A tryptophan set in a helix, with acidic residues and flexible loops around it, marks the site addressed here on streptomycin 3''-adenylyltransferase. The binder is a nanobody, numbered sequentially along its chain. Everything said about binding comes from computed structures, and nothing has been measured.

Target: MNQLRETVGWADRVLGGNLIGAYLHGSSVLGGLKPASDVDVLLVSRRSMDEQERRALLEGLLSISGSGDTARPVELTVVVQSEVRPWRYSPTCDFLYGEWLRADYEAGTVPRAEPMPDLALLISMTLTGDAPLTGPRPAQVLDPVPHADLVRASVAGIPELLDDLEGDTRNVLLTLARIWATLATGRIMPKDAAADWAVGQLPPEHRAVLEHARQLYLTCSYAEESWSEALGTRVRPHVDGVLAEIERLSSGAG

Starting design: QVKLQESGGGLVQPGESLTLSCAVSVRLSSIYMLGWYRQAPGKQREMVASITNAGSTKYLDSVKGRFTVSRDNTKNTVKLQMNSLKPEDTAIYYCNALQMFRYGGEDYWGQGTQVTVSS

Predicted starting complex, target first:
């Protein structure tokens, strides 16, 4: 794909010898890619980016993301190899680009190194997908993430996830289902498959909410995301039930 | 929530032009992609035109060269300039916005505006 090639080509020009490899993760490697899904790229670098590298990478990504015939949003994450090999919790993200942050970038924010527990999931998906865009295979440059740290990272992200419940109800419910499925099965599933799995685990009174979220996710287009009053009142009890199961599983992992 | 309100629909003769406008309740910089869809009686809703925050545009083949989508960040509007209108362009036209969140995206839709091209 031209957009993906442009992304990797720009990263290579900016980082040069600092770039060990570039890898797909997320929906592209889990088989659940949907029309508006991000192009998810992980870069592994030899050292932390300097200010010039950060500004140059950001500037190019602002131009590349949403461009071309596919016009997919780009999500790009950089990790310094020595920060994640040997693996240790909590991993540091050296640079994060995502379209939900574009307003910040346009206001002058330049991505900095900061802790990012989500890297546990991201690295696990990268290893599972085994899809190098350039450089060695992921298993040659990254360590496996222990299941306990995947659990720990997933749980740590739940408060921020729940902050979006009203604004992004469908995706919050689907993400919680994926967290639950991952903790219960040890496998990272596509969101729609995780939702199917979770429906099978739920008592009947909690299924309709998640079935609706899954249907909204699978639709290529619809008039409006809508939550009937009856379904809307069931969202919070559903969430509470799933959180209780996640807590139970995380205590057992612990 | 992002709210969208279309305007500019109406009845026109073949070959005439019409400009649709969509007012967006938030700054356009928070919206990844804006677009126009249409639905004719008995047909499925189809994408007509879209524009990303990077300025990339996409058009339905049957409207290429006749329709132009644009965005105005100052007025928080997206427009569809429709030239050389044909009876087959008759439909309800809907504004669409895709907002990106950390864990996915959310589509928002307007209520629609009717465009009718006389046969």
């Amino acid at each position: 794909m031209n957009q993906l090639r442009e992304t990797v080509g720009w990263a290579d020009r900016v980082l040069g010898g600092n770039l060990i490899g570039a890898y797909l993760h997320g929906s592209s490697v889990l088989g659940g890619l949907k029309p508006a899904s991000d192009v998810d790229v992980l870069l592994v670098s030899r050292r932390s980016m300097d200010e010039q590298e950060r500004r140059a990478l950001l500037e190019g990504l602002l131009s590349i993301s949403g461009s071309g015939d596919t016009a997919r949003p780009v999500e790009l994450t950089v990790v310094v190899q020595s920060e994640v090999r040997p693996w240790r919790y909590s991993p540091t993200c050296d640079f994060l680009y995502g379209e939900w942050l574009r307003a910040d970038y346009e206001a002058g924010t330049v991505p900095r190194a900061e802790p990012m527990p989500d890297l546990a999931l991201l690295i696990s998906m990268t290893l599972t997908g085994d899809a190098p865009l350039t450089g060695p295979r992921p298993a040659q440059v990254l360590d496996p993430v222990p299941h306990a740290d995947l659990v720990r990272a997933s749980v740590a992200g739940i408060p921020e996830l729940l902050d979006d419940l009203e604004g992004d109800t469908r995706n919050v419910l689907l993400t919680l289902a994926r967290i639950w499925a991952t903790l219960a099965t040890g496998r990272i599933m596509p969101k729609d498959a995780a939702a199917d799995w979770a429906v099978g685990q739920l008592p009947p009174e909690h299924r309709a909410v998640l079935e609706h979220a899954r249907q909204l996710y699978l639709t290529c287009s619809y008039a409006e995301e809508s939550w009937s009053e009856a379904l809307g009142t069931r969202v919070r009890p559903h969430v509470d039930g799933v959180l209780a199961e996640i807590e139970r599983l995380s205590s057992g992992a612990g | 929530q992002v709210k969208l309100q279309e305007s500019g629909g109406g009845l026109v003769q073949p070959g005439e032009s019409l400009t649709l406008s969509c007012a967006v309740s938030v700054r356009l910089s928070s919206i990844y992609m804006l677009g126009w869809y249409r639905q004719a009686p008995g047909k499925q809703r189809e994408m007509v035109a879209s524009i990303t925050n990077a300025g990339s545009t996409k058009y339905l083949d049957s409207v290429k060269g006749r329709f132009t989508v644009s965005r105005d960040n100052t007025k928080n509007t997206v427009k569809l300039q429709m030239n050389s209108l044909k009876p087959e362009d008759t439909a309800i036209y809907y504004c669409n916005a895709l907002q990106m969140f950390r864990y996915g995206g959310e589509d928002y839709w307007g209520q629609g505006t009717q465009v009718t091209v006389s046969s």

The tryptophan is target W100, and binder R102 lies against it while forming a salt bridge with target D118. The rest of CDR3 reaches the target's D168–N171 stretch, while CDR1 and CDR2 meet its G66–P73 loop and E99.

## Step 1: N53D+Y103E

Should N53D+Y103E be made, recognition of the target is predicted to deteriorate sharply. Binder N53 in CDR2 hydrogen-bonds to target E99, and Y103 in CDR3 to target D118. The variant cannot be placed reliably, so its contacts are unknown, but each edit plausibly sets a carboxylate against an acidic partner.

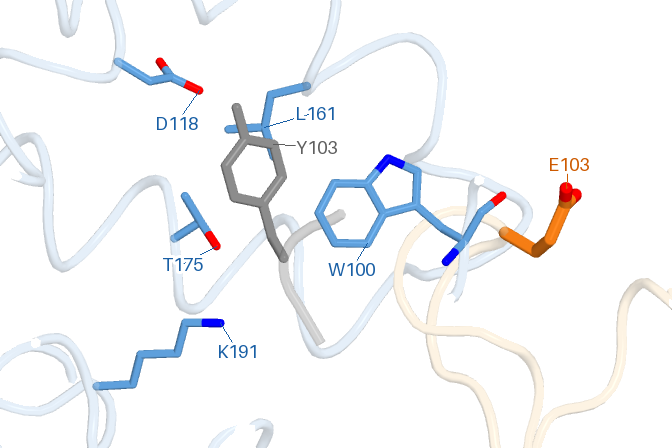
Y103E laid onto the earlier pose near target D118, L161 and K191, with the old side chain gray, the new one orange and target residues blue. Dashes in these pictures mark polar contacts in a single prediction; some don't hold up in repeat predictions, and the text doesn't count them.

## Step 2: Y32H+L98T

The interaction between the target and the Y32H+L98T variant is predicted to suffer. Binder Y32 in CDR1 rests against target G66, P73 and E99 and hydrogen-bonds to the loop's backbone, whereas L98 in CDR3 only grazes target A36. No dependable pose emerges. A smaller, more polar ring may cover this patch poorly, though L98T could also contribute.

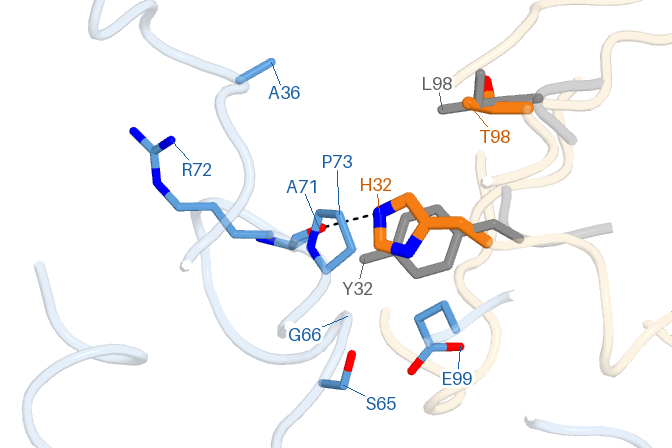
Y32H+L98T with target A36, G66, P73 and E99.

## Step 3: T52R+K58R

Predicted affinity for the T52R+K58R variant goes down. In CDR2, T52 sits against target G66 and hydrogen-bonds to its backbone, while K58 just brushes target D69. The variant's placement is uncertain, but a long arginine seems ill suited to threonine's close approach.

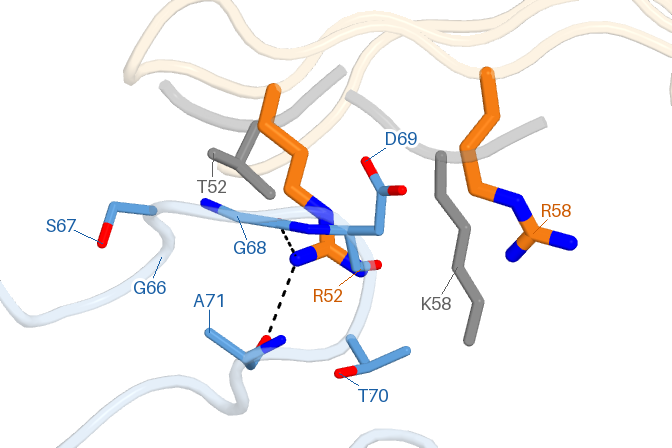
T52R+K58R beside the target loop from G66 to A71.

## Step 4: Y32W+S56D

In comparison to the working design, still the starting sequence, the binder carrying Y32W+S56D shows a loss of predicted affinity. Tryptophan may be too bulky for the space by target P73. Aspartate may disturb the fit of CDR2's S56, which touches target S67 and hydrogen-bonds to the G68 backbone. Without a trustworthy pose, both remain conjecture.

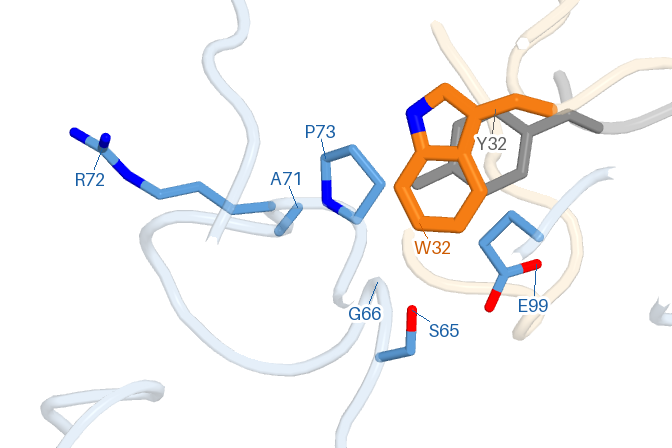
Y32W among target G66, R72, P73 and E99.

## Step 5: Y32F+G105S

Should Y32F+G105S be made, recognition of the target is expected to improve. F32 gives up tyrosine's hydrogen bonds to the backbone of target G66, A71 and R72, yet lies against G66, R72, P73 and E99. This suggests that the ring matters more than the hydroxyl. In CDR3, S105 keeps glycine's backbone hydrogen bonds to target R170 and N171. Either edit could supply the gain, and both enter the working design.

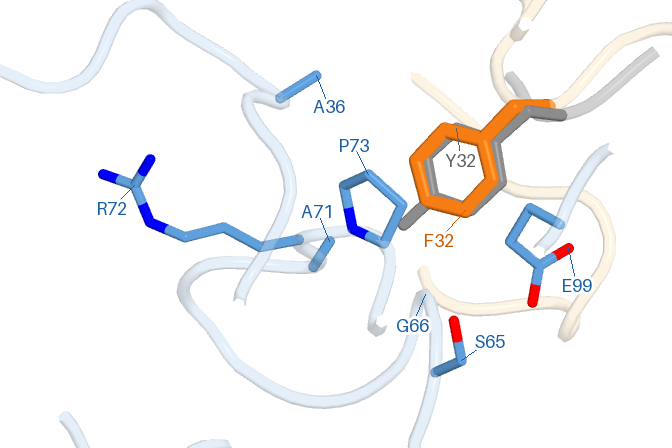
Y32F with target G66, A71, R72, P73 and E99.

## Step 6: F32R+R102N

The interaction between the target and the F32R+R102N variant suffers badly in the prediction, and no reliable pose is found. The edits remove both the ring beside target P73 and the arginine that links target W100 and D118. Asparagine is short and neutral, so it can neither form the salt bridge nor, probably, cover as much of the tryptophan.

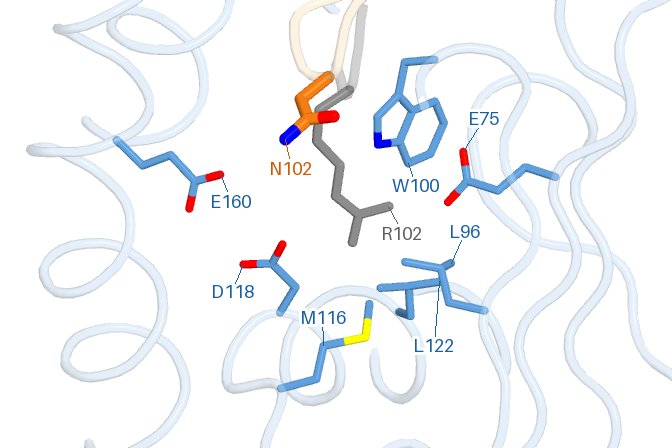
R102N laid onto the earlier pose near target W100, M116 and D118.

## Step 7: M100I+S105T

Predicted affinity for the M100I+S105T variant stays about the same. In CDR3, I100 meets target P73 and E99 as methionine does, and T105 retains the backbone hydrogen bonds to target R170 and N171. Both positions appear to tolerate a conservative exchange, but neither edit is kept.

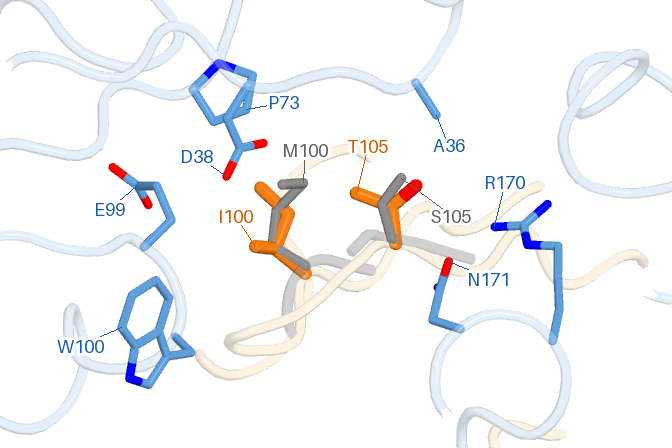
M100I+S105T with target P73, E99, R170 and N171.

## Step 8: N53D+S105Y

Compared with the working design, the binder carrying N53D+S105Y shows a large loss of predicted affinity and has no well-defined pose. Aspartate again would face target E99. Tyrosine may also crowd the backbone's approach to target R170 and N171, which glycine, serine and threonine all allow.

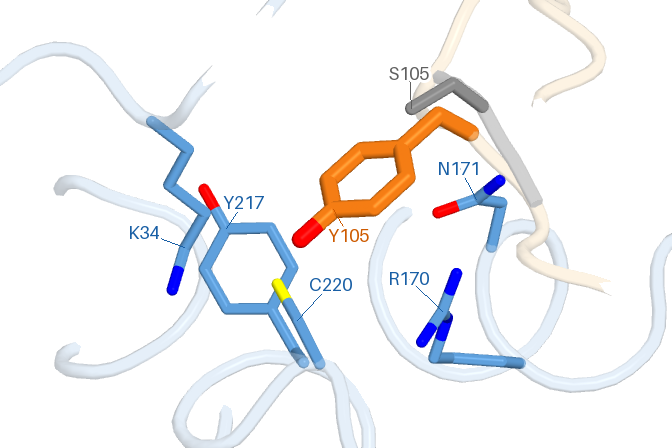
S105Y laid onto the earlier pose near target R170, N171 and Y217.

## Step 9: T52W+N53H

Should T52W+N53H be made, modelled recognition of the target deteriorates steeply. Two compact CDR2 residues, which contact target G66, E99 and R102, give way to rings. Crowding is a reasonable inference, although the variant's position is too uncertain to show it.

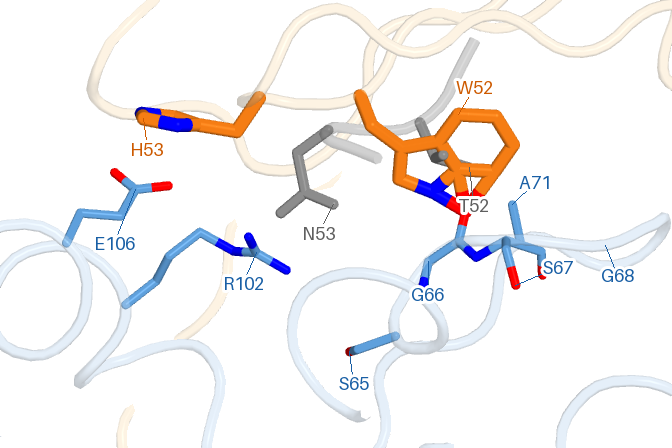
T52W+N53H near target G66, S67 and R102.

## Step 10: F32H+M100E

The interaction between the target and the F32H+M100E variant is expected to suffer heavily. Binder F32 and M100 share a patch formed by target P73 and E99. No credible pose is available, but the edits make this nonpolar cover polar and probably bring a negative charge up to E99.

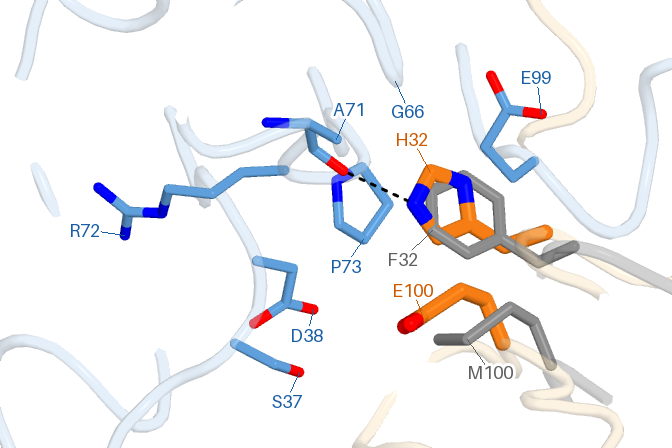
F32H+M100E around target G66, P73 and E99.

## Step 11: S29Y+E106S

Predicted affinity for the S29Y+E106S variant goes up. In CDR1, S29 has no lasting contact, whereas Y29 lies along target R102, A103 and E106. In CDR3, binder E106 forms a salt bridge with target R170 but sits near the like charge of D168. Serine gives up that bridge and hydrogen-bonds to D168 instead. Binder A54 also gains contact with target S67. Added surface and relieved repulsion may each help, and both edits are carried forward.

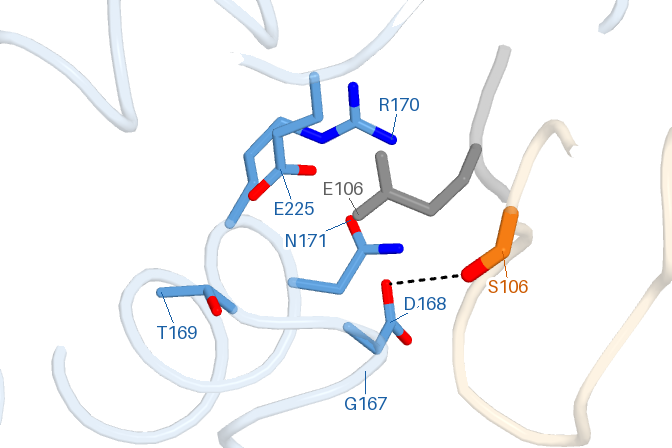
E106S beside target D168, R170 and N171.

## Step 12: N53K+D107E

Against the updated working design, the binder carrying N53K+D107E shows a large loss of computed affinity and cannot be positioned with confidence. D107 in CDR3 has no persistent target contact, so suspicion falls on position 53. Lysine might complement target E99, but it is long and would also approach target R102. Every replacement of N53 accompanies a large predicted loss, suggesting a need for a small, neutral polar group, although none is tested alone.

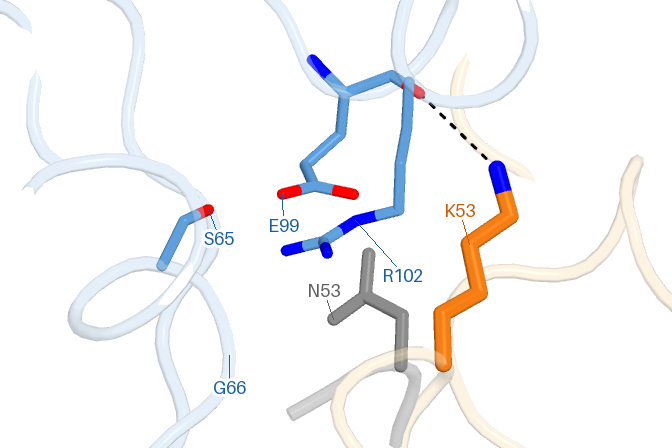
N53K between target E99 and R102.

## Step 13: R27G+A54P

Should R27G+A54P be made, recognition of the target is predicted to improve. Glycine in CDR1 drops arginine's faint contact with target A103 and D104, while P54 touches target G66 and S67 just as alanine does. The contacts do not explain the gain, though proline may stiffen CDR2. Both edits join the working design.

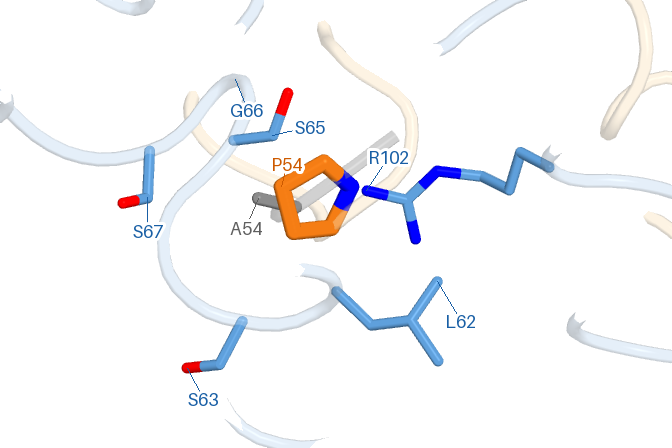
A54P against target G66 and S67.

## Step 14: R102Q+Y103N

The interaction between the target and the R102Q+Y103N variant is predicted to suffer. Q102 still leans on target W100 but loses the salt bridge to D118. N103 loses tyrosine's hydrogen bond and packing with D118, and makes a backbone hydrogen bond to target N171. Releasing D118 is the likely cost, so the pair is not kept.

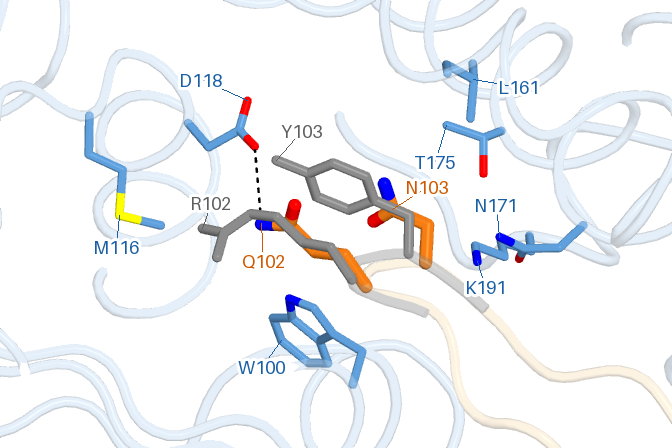
R102Q+Y103N with target W100, D118 and N171.

## What the target asks of a binder

The best design is that of step 13, carrying R27G+S29Y+Y32F+A54P+G105S+E106S. Its predicted binding is far better than the starting design's, with moderate confidence in the modelled interface.

Final design: QVKLQESGGGLVQPGESLTLSCAVSVGLYSIFMLGWYRQAPGKQREMVASITNPGSTKYLDSVKGRFTVSRDNTKNTVKLQMNSLKPEDTAIYYCNALQMFRYGSSDYWGQGTQVTVSS

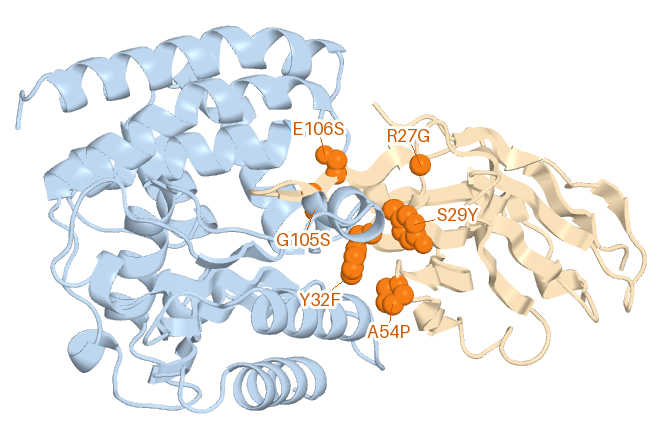
The final complex, with the target pale blue, the binder pale orange and the side chains that differ from the start as orange spheres.

Because the edits come in pairs, single-position preferences are inferences. The predictions favor binder R102 and Y103 holding target D118, with the arginine also covering W100. Over target P73 and E99, they favor phenylalanine at binder position 32 and methionine or isoleucine at 100.

In CDR2, they favor compact T52, P54 and S56 along the target's G66–G68 stretch, and neutral N53 beside target R102. At the edges, they favor binder Y29 against the helix bearing target A103, a small residue at 105, and S106 next to F101, both contacting target D168.

The predictions disfavor acidic side chains facing target E99, D118 or D168, bulk at binder positions 52, 53 and 105, and a charged, polar or oversized replacement for F32.